The surface covered by this nanobody lay on a Nudix hydrolase domain-containing protein from a flowering plant (Magnoliopsida). It spanned helices, a short strand and nearby loops, with a hydrophobic patch bordered by charged side chains.

Target sequence: MSRRSPPPSPPPPQRFANPQSLSDWLEPRLPSDSFAAWGVKPGTKNVHNLWLELSDGETSITDSTPPVRAVSVVTVRVIGKNGNILVEGRQELSDGSVRERFRPLSEKMKPDETPEEAVFRAVREELGSIFSGEDDVVQRVKILPGSYSRRVEEKNSMSYPGLPARYALHSVDATVRGLPEEDFCTEEDECDGETVEETRAAGKAVTVKRHHWKWVSPGSVRA

Starting nanobody sequence: QWQLVESGGGLVQAGGSLRLSCTASGFTLSKLIVAWYRQTAGNEREWVAFIYGDGDTSYAKSVKGRFTISRDNAKNTVYLQMNSLKPEDTAVYYCATLVEDRSRGKIRLYWGQGTPVTVSS

Predicted complex (target, then binder):
Amino acid sequence: MSRRSPPPSPPPPQRFANPQSLSDWLEPRLPSDSFAAWGVKPGTKNVHNLWLELSDGETSITDSTPPVRAVSVVTVRVIGKNGNILVEGRQELSDGSVRERFRPLSEKMKPDETPEEAVFRAVREELGSIFSGEDDVVQRVKILPGSYSRRVEEKNSMSYPGLPARYALHSVDATVRGLPEEDFCTEEDECDGETVEETRAAGKAVTVKRHHWKWVSPGSVRA
Amino acid sequence: QWQLVESGGGLVQAGGSLRLSCTASGFTLSKLIVAWYRQTAGNEREWVAFIYGDGDTSYAKSVKGRFTISRDNAKNTVYLQMNSLKPEDTAVYYCATLVEDRSRGKIRLYWGQGTPVTVSS
């Protein structure tokens, strides 16, 4: 039930000029008690965090009341010998710690990216370092026919209370020619094209330095 | 400078056949991944088929067994042979190729202009 008429507000661009413009746009569109909790209650993020996500293109936000934070994700089940599936087992972080993962290759999709574009890019980004600068990783990837699936999950956000999230989850199976048959590692490139100001604005986060990849039976893996 | 041009669309009766062509100018298709997509009004483009650089092919479930993608390198052209056409195949058909931006590692589909196909019942 609407409690009041909506105030005039700026258009809902995918690009807000600064965190304040995003805040001004959100305020009349979210429950005020929920929005006031951002960056205050434990486990929440602030408007600056969301602004960075939108600016990087990792998420989008709909022009609706309430707005919906939309994320598209592609998961690639890389199929190897004997039908085994490539998963990331653990990550070595920049602070020397180790974080356990157990999931197939996944990436957030970019705006206007088709699932196919995202699959090829995800393999290039996550596994391309294995190939000795030949750089034609795209030619190594083949999507298995009939393996594509899509589902939508809608969730209340713990990070952004009052701002619902919609995840479009895309999944495919693929082969990648020339991967090692045994478990292997990939290393992240530390200079990734971001400026120092952008890195500082996002804060100093612990980064992943090395990914450990394992070949596992299909029965032990969820998409 | 770079162009992909589709041709061969038109009006055909259900059960009939058409062959679409996608010809590149300004660059060579011979080792590139090339795709056909189709789009009906008000909907997103739907993948139809891939042909890979090594000649392997892949098809959407809805067209497998009826459509065949092939490549003629001498003509710098990729074909989509569409047999046993159904009214549901009515769409604008687009060819596209995956292009890697070498400087950034970005991968994008580069699209042709499209060729309309209408299948009457």

Residues are numbered sequentially along each chain, without an antibody numbering scheme. At the start, the binder's Ile33 in CDR1 and Leu98 and Ile107 in CDR3 gathered around the target's Phe120. In CDR2, Tyr52, Asp54 and Asp56 engaged target Lys142, while Glu100 in CDR3 formed a salt bridge with target Arg124. Every structure and outcome here reflects a computational prediction, and none was measured at the bench. Each variant was compared with the parent sequence, meaning the best design up to that point.

The first variant changed the binder's leucine 98 to arginine, and the predicted effect was strongly negative. Leucine had rested against target Phe120, whereas with arginine the complex could not be placed reliably. A long, charged side chain probably suited this hydrophobic patch poorly. Leu98 stayed.

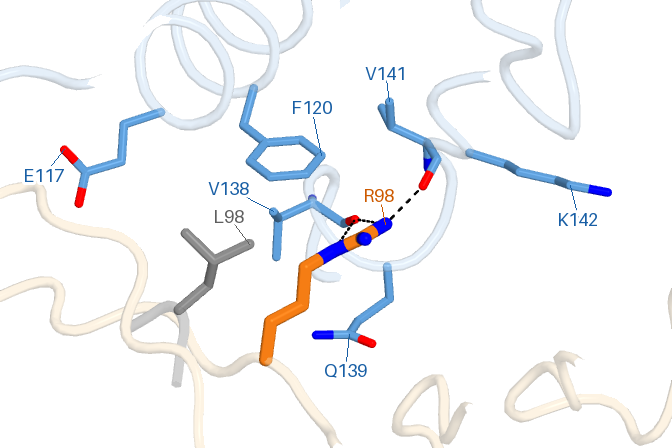
Leucine 98 to arginine near target Phe120 and Val138, with the old side chain in gray, the new one in orange and target residues in blue. The close-ups each come from a single predicted structure, whose polar contacts are dashed; the text goes by what most predictions agree on, which may be fewer bonds.

The second variant combined isoleucine 33 to leucine in CDR1 with glycine 105 to arginine in CDR3, and it outperformed the parent sequence in silico by a wide margin. Leu33 kept the contact with target Phe120 but lost the one with Val138. Gly105 had had no steady partner, while Arg105 made a hydrogen bond through its backbone to target Arg124. Elsewhere, the binder's Leu98 reached target Glu117, and Ile107 let go of target Val138. This comparison alone could not divide the credit, and both edits were carried forward.

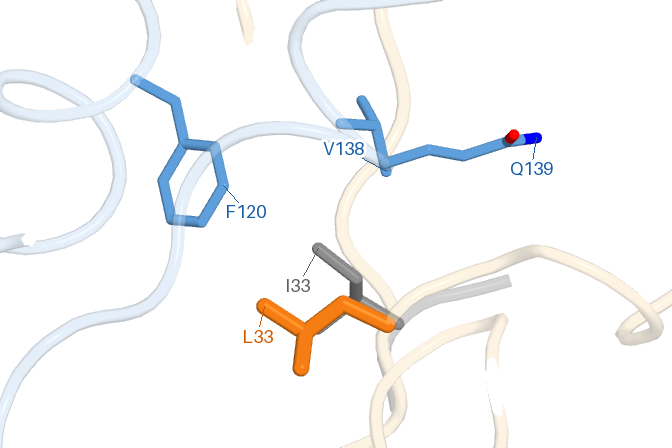
Isoleucine 33 to leucine beside target Phe120, Val138 and Gln139.

Changing leucine 109 to phenylalanine in CDR3 was predicted to be beneficial. Both residues lay against target Glu117 and hydrogen-bonded to it through their backbone. The pose shifted, however, bringing the binder's Phe50 against target Glu116 and its Arg108 against Glu117. The newly acquired contacts of Leu98 and Arg105 disappeared, and binder Arg102 approached the like charge of target Arg124. The larger ring may have seated the binder better along this helix. Phe109 entered the parent sequence.

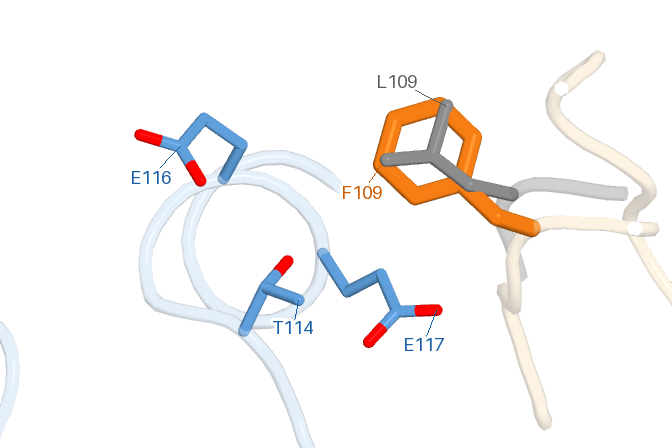
Leucine 109 to phenylalanine beside target Thr114, Glu116 and Glu117.

Aspartate 56 to asparagine in CDR2, paired with leucine 98 to arginine, was predicted to be severely deleterious. Asp56 had formed a salt bridge with target Lys142, and Leu98 had touched target Phe120 and Val138. No dependable pose emerged, and both edits were dropped. Because Arg98 had already been very damaging alone, the cost of removing the aspartate's charge remained unknown.

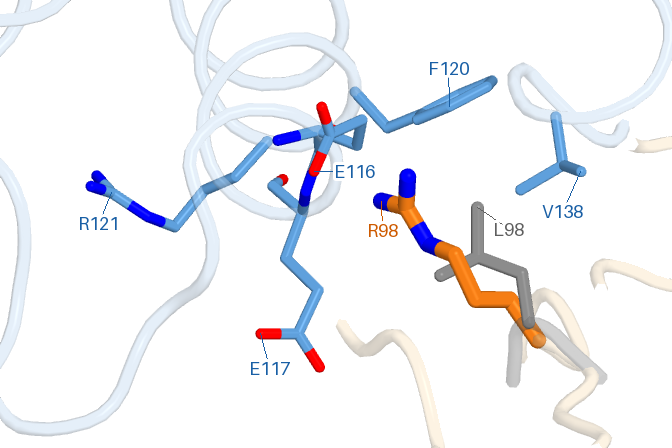
Leucine 98 to arginine, with the variant overlaid on the earlier pose near target Phe120, Arg121 and Val138.

With phenylalanine 109 changed to alanine, the binder greatly underperformed in silico. The parent's packing and backbone hydrogen bond at target Glu117 gave way to an uncertain placement of the whole binder. Alanine can offer the same backbone bond, so the missing side-chain bulk was the likely cause. Phe109 was retained.

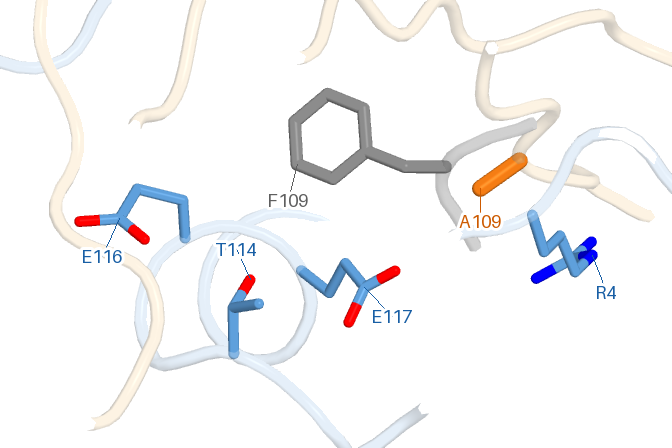
Phenylalanine 109 to alanine, with the variant overlaid on the earlier pose near target Thr114, Glu116 and Glu117.

Serine 58 to glycine, in CDR2, had a large negative predicted effect. Serine had sat against target Pro145, but the variant adopted a different pose in which Gly58 only grazed target Lys81. Losing that small contact, or gaining backbone flexibility, may have unsettled the original arrangement. The edit was discarded.

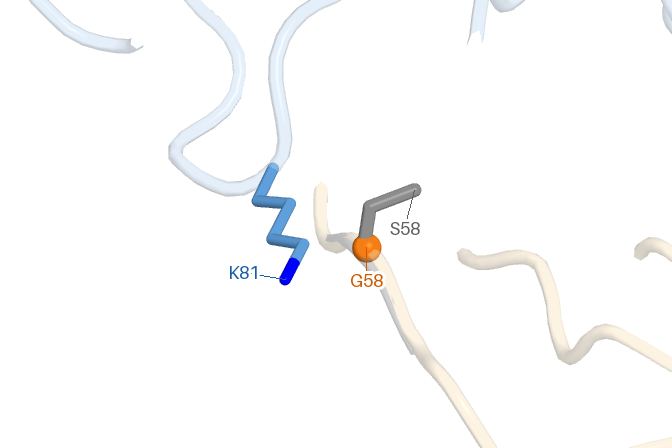
Serine 58 to glycine near target Lys81, with the old binder overlaid on the new pose.

Arginine 102 to threonine, in CDR3, was predicted to be neutral. Arginine had leaned on target Glu134 and hydrogen-bonded to the backbone of Glu134 and Asp135, but it also lay near the positive charge of target Arg124. Threonine made no lasting contact. As the pose shifted, the binder's framework residues Tyr37 and Trp47 gained contacts with target Thr114 and Glu116, respectively, while Arg108 left target Glu117. Gains and losses apparently balanced, and the parent sequence was unchanged.

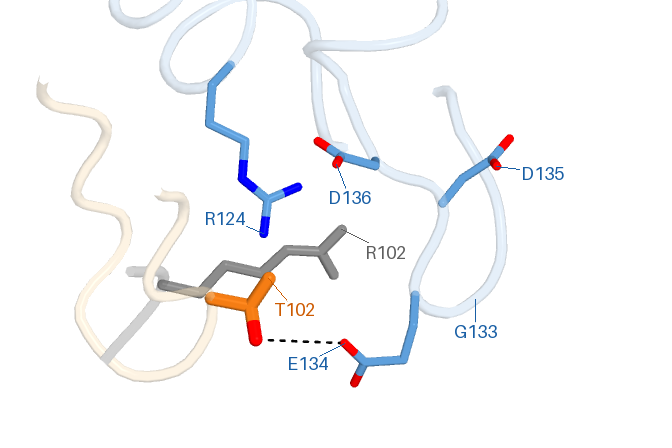
Arginine 102 to threonine near target Arg124, Glu134 and Asp135.

The next variant joined two CDR3 edits, leucine 98 to valine and arginine 108 to glutamate, and it underperformed heavily in silico. Leu98 had covered target Phe120 and Val138, while Arg108 had hydrogen-bonded to the backbone of target Pro111 and lain against Glu113 and Glu117. The variant had no trustworthy pose and was set aside. Valine may have been too short, or glutamate may have been repelled by its acidic neighbors, but the two effects could not be separated.

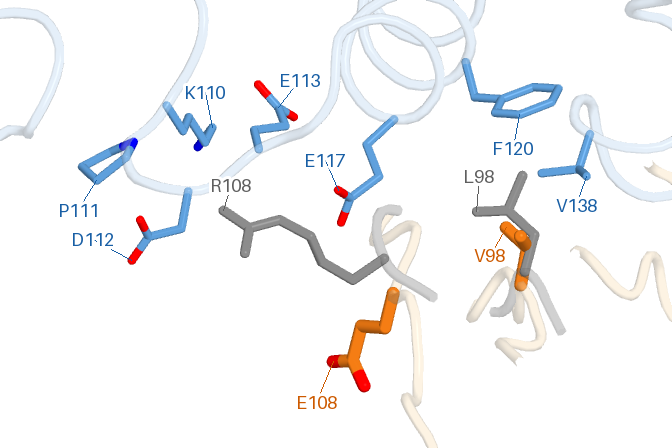
Leucine 98 to valine and arginine 108 to glutamate, with target Pro111, Glu113, Glu117, Phe120 and Val138.

Editing tyrosine 110 to glutamine, at the end of CDR3, made no appreciable predicted difference. Neither residue engaged the target consistently, which probably explained the tolerance. The binder's Arg102 stopped packing against target Glu134 at no evident cost. Tyr110 remained.

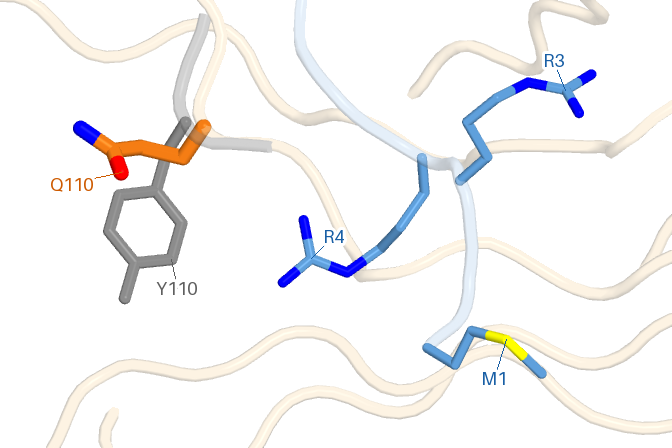
Tyrosine 110 to glutamine, with target Met1, Arg3 and Arg4.

For leucine 33 to phenylalanine together with arginine 108 to lysine, the predicted effect was strongly negative. Phe33 still met target Phe120, but Lys108 merely brushed Glu117 and lacked arginine's contacts with target Pro111 and Glu113. The binder's Ser58 and Arg102 also lost their packing against target Pro145 and Glu134, respectively. The ring may have crowded the hydrophobic patch, or lysine may have failed to replace arginine's broad, hydrogen-bonding tip. Neither edit was tested alone, and neither was kept.

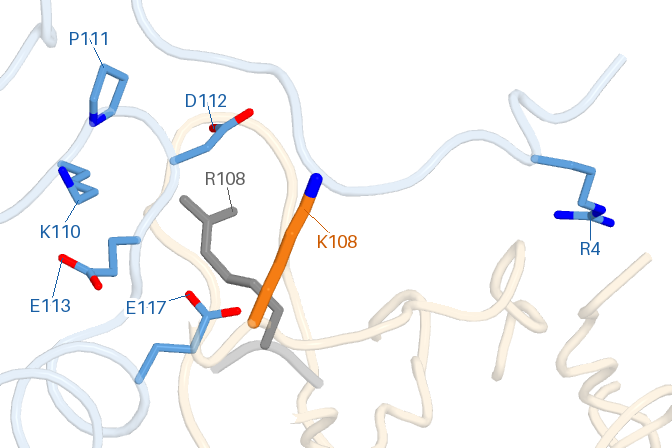
Arginine 108 to lysine near target Pro111, Glu113 and Glu117.

A variant changing tyrosine 59 to valine in CDR2 performed about as well as the parent sequence in silico. Both side chains only skimmed target Pro145, suggesting that the ring contributed little. A shift in pose brought binder Tyr37 against target Glu116, while Arg102 and Arg108 lost packing against target Glu134 and Glu117. The edit was not carried forward.

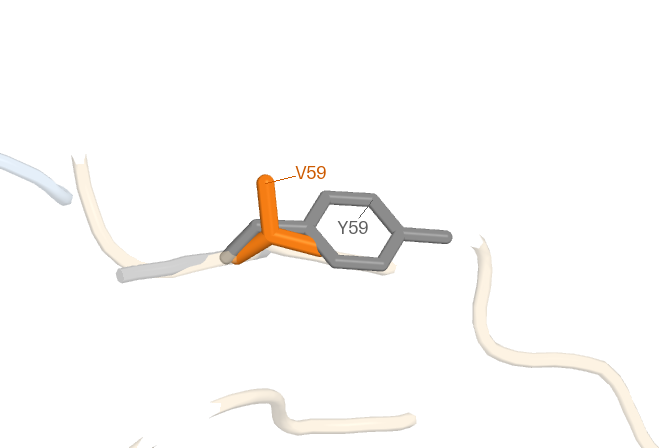
Tyrosine 59 to valine, with no target residue close enough to be drawn.

Lysine 31 to histidine, in CDR1, was predicted to be neutral. Both residues hydrogen-bonded to target Gln139 through their backbone, so the side chain presumably mattered little. The parent sequence kept Lys31.

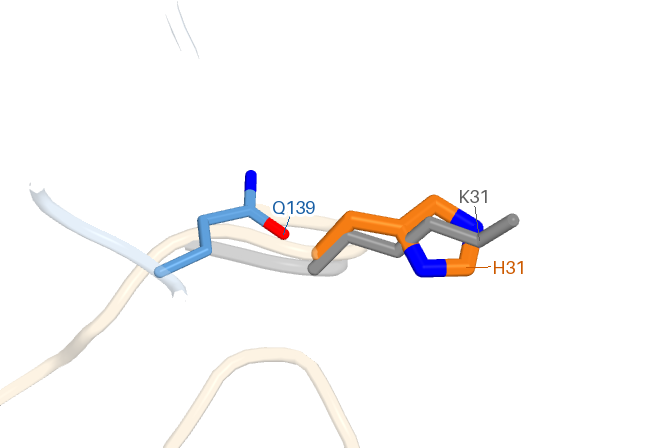
Lysine 31 to histidine beside target Gln139.

Changing leucine 33 to isoleucine had a positive predicted effect and was adopted. Isoleucine, the starting residue here, held the contact with target Phe120 and added one with Gln139. The pose shifted, so that binder Tyr37 packed against and hydrogen-bonded to target Thr114, and Trp47 met target Glu116. Binder Arg102 moved away from target Arg124 and Glu134, and Arg108 lost its packing on Glu117. Similar rearrangements had accompanied the neutral Thr102 variant, so the local fit of isoleucine, which branches closer to the backbone, may have made the difference. The result also suggested that Arg105 had driven the second variant's gain, although the surrounding sequence had since changed.

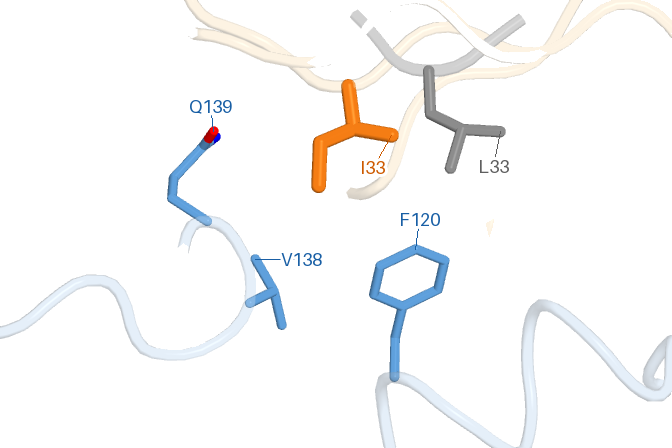
Leucine 33 to isoleucine beside target Phe120, Val138 and Gln139.

Leucine 98 to glycine was predicted to be highly deleterious. It removed the side chain that had rested on target Phe120 and Val138, and the binder found no convincing pose. A gap in the hydrophobic center of the interface was the likely reason. The edit was rejected.

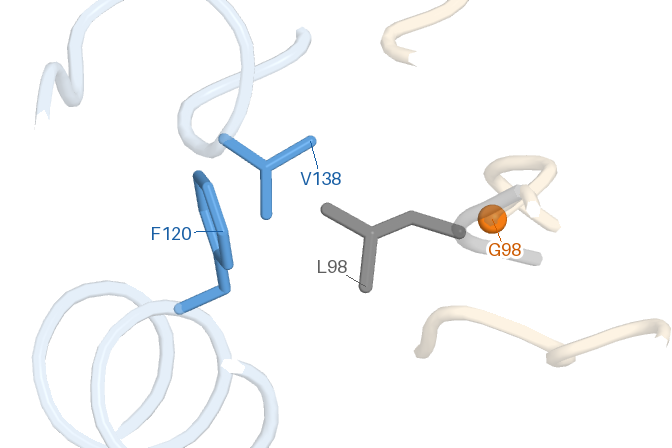
Leucine 98 to glycine, with the variant overlaid on the earlier pose near target Phe120 and Val138.

Combining leucine 98 to glycine with phenylalanine 109 to leucine gave a variant that far underperformed the parent sequence in silico. The original residues had contacted target Phe120, Val138 and Glu117, but their replacements could not be positioned with confidence. Gly98 alone had been enough to cause such a loss, so any added cost of Leu109 was hidden. Both edits were dropped.

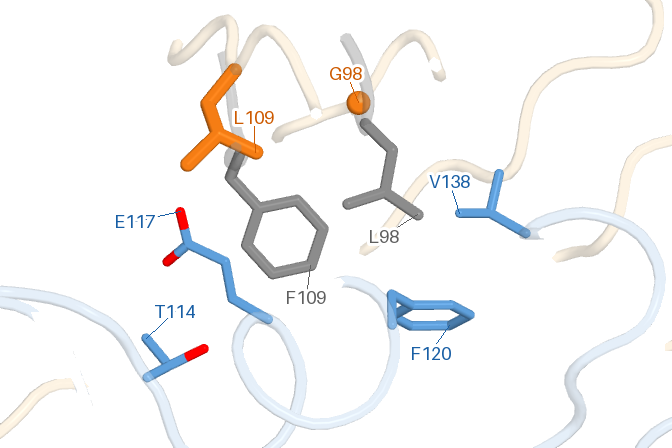
Leucine 98 to glycine and phenylalanine 109 to leucine, overlaid on the earlier pose near target Thr114, Glu117, Phe120 and Val138.

Tyrosine 52 to aspartate in CDR2, made alongside phenylalanine 109 to arginine, had a sharply negative predicted effect. Tyr52 had lain along target Lys142 and hydrogen-bonded to the backbone of Ile143, while Phe109 had engaged target Glu117. No reliable complex was obtained, and the parent sequence stood. Although each new charge was opposite to that of a nearby target residue, this apparently did not make up for lost aromatic packing at one or both sites.

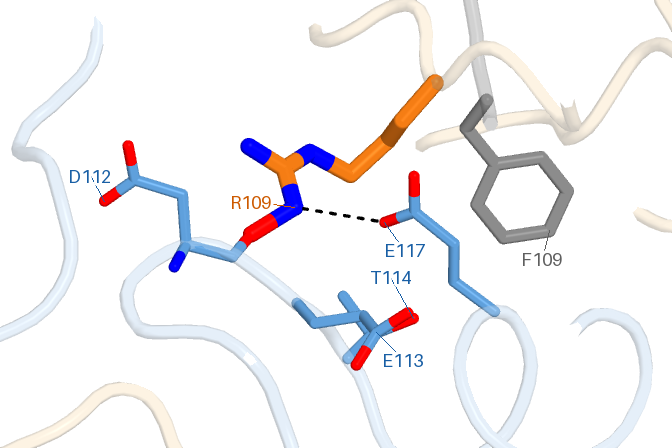
Phenylalanine 109 to arginine near target Glu113, Thr114 and Glu117.

The best design overall was the thirteenth variant, which differed from the start by glycine 105 to arginine and leucine 109 to phenylalanine. It far outperformed the starting nanobody in silico, and its interface was predicted with confidence.

Final nanobody sequence: QWQLVESGGGLVQAGGSLRLSCTASGFTLSKLIVAWYRQTAGNEREWVAFIYGDGDTSYAKSVKGRFTISRDNAKNTVYLQMNSLKPEDTAVYYCATLVEDRSRRKIRFYWGQGTPVTVSS

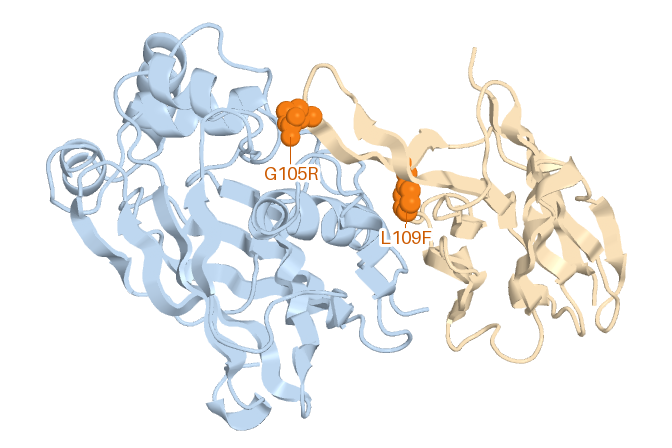
The whole final complex, with the target in pale blue, the binder in pale orange and the side chains that differ from the start as orange spheres.

Against this target, the predictions favored an aliphatic cluster of binder Ile33, Leu98 and Ile107 around target Phe120, with Phe50 alongside. Isoleucine was preferred to leucine at binder position 33. Position 109 did best with a large hydrophobic side chain against target Glu117, phenylalanine ranking above leucine and far above alanine. Arg105 appeared worth keeping, although the final contacts did not explain why.

Around that center, the favored design held target Lys142 with Tyr52, Asp54 and Asp56, paired Glu100 with target Arg124, and set Ser58 against target Pro145. Its framework residues Tyr37, Trp47 and Trp111 covered target Thr114 and Glu116, though most of these outer contacts were never tested singly. Binder positions 31, 59, 102 and 110 each tolerated the one substitution tried. The predictions argued against arginine or glycine at 98, alanine at 109 and glycine at 58. Less certainly, because these edits came only in pairs, they also argued against valine at 98, phenylalanine at 33 and replacing Tyr52 or Arg108.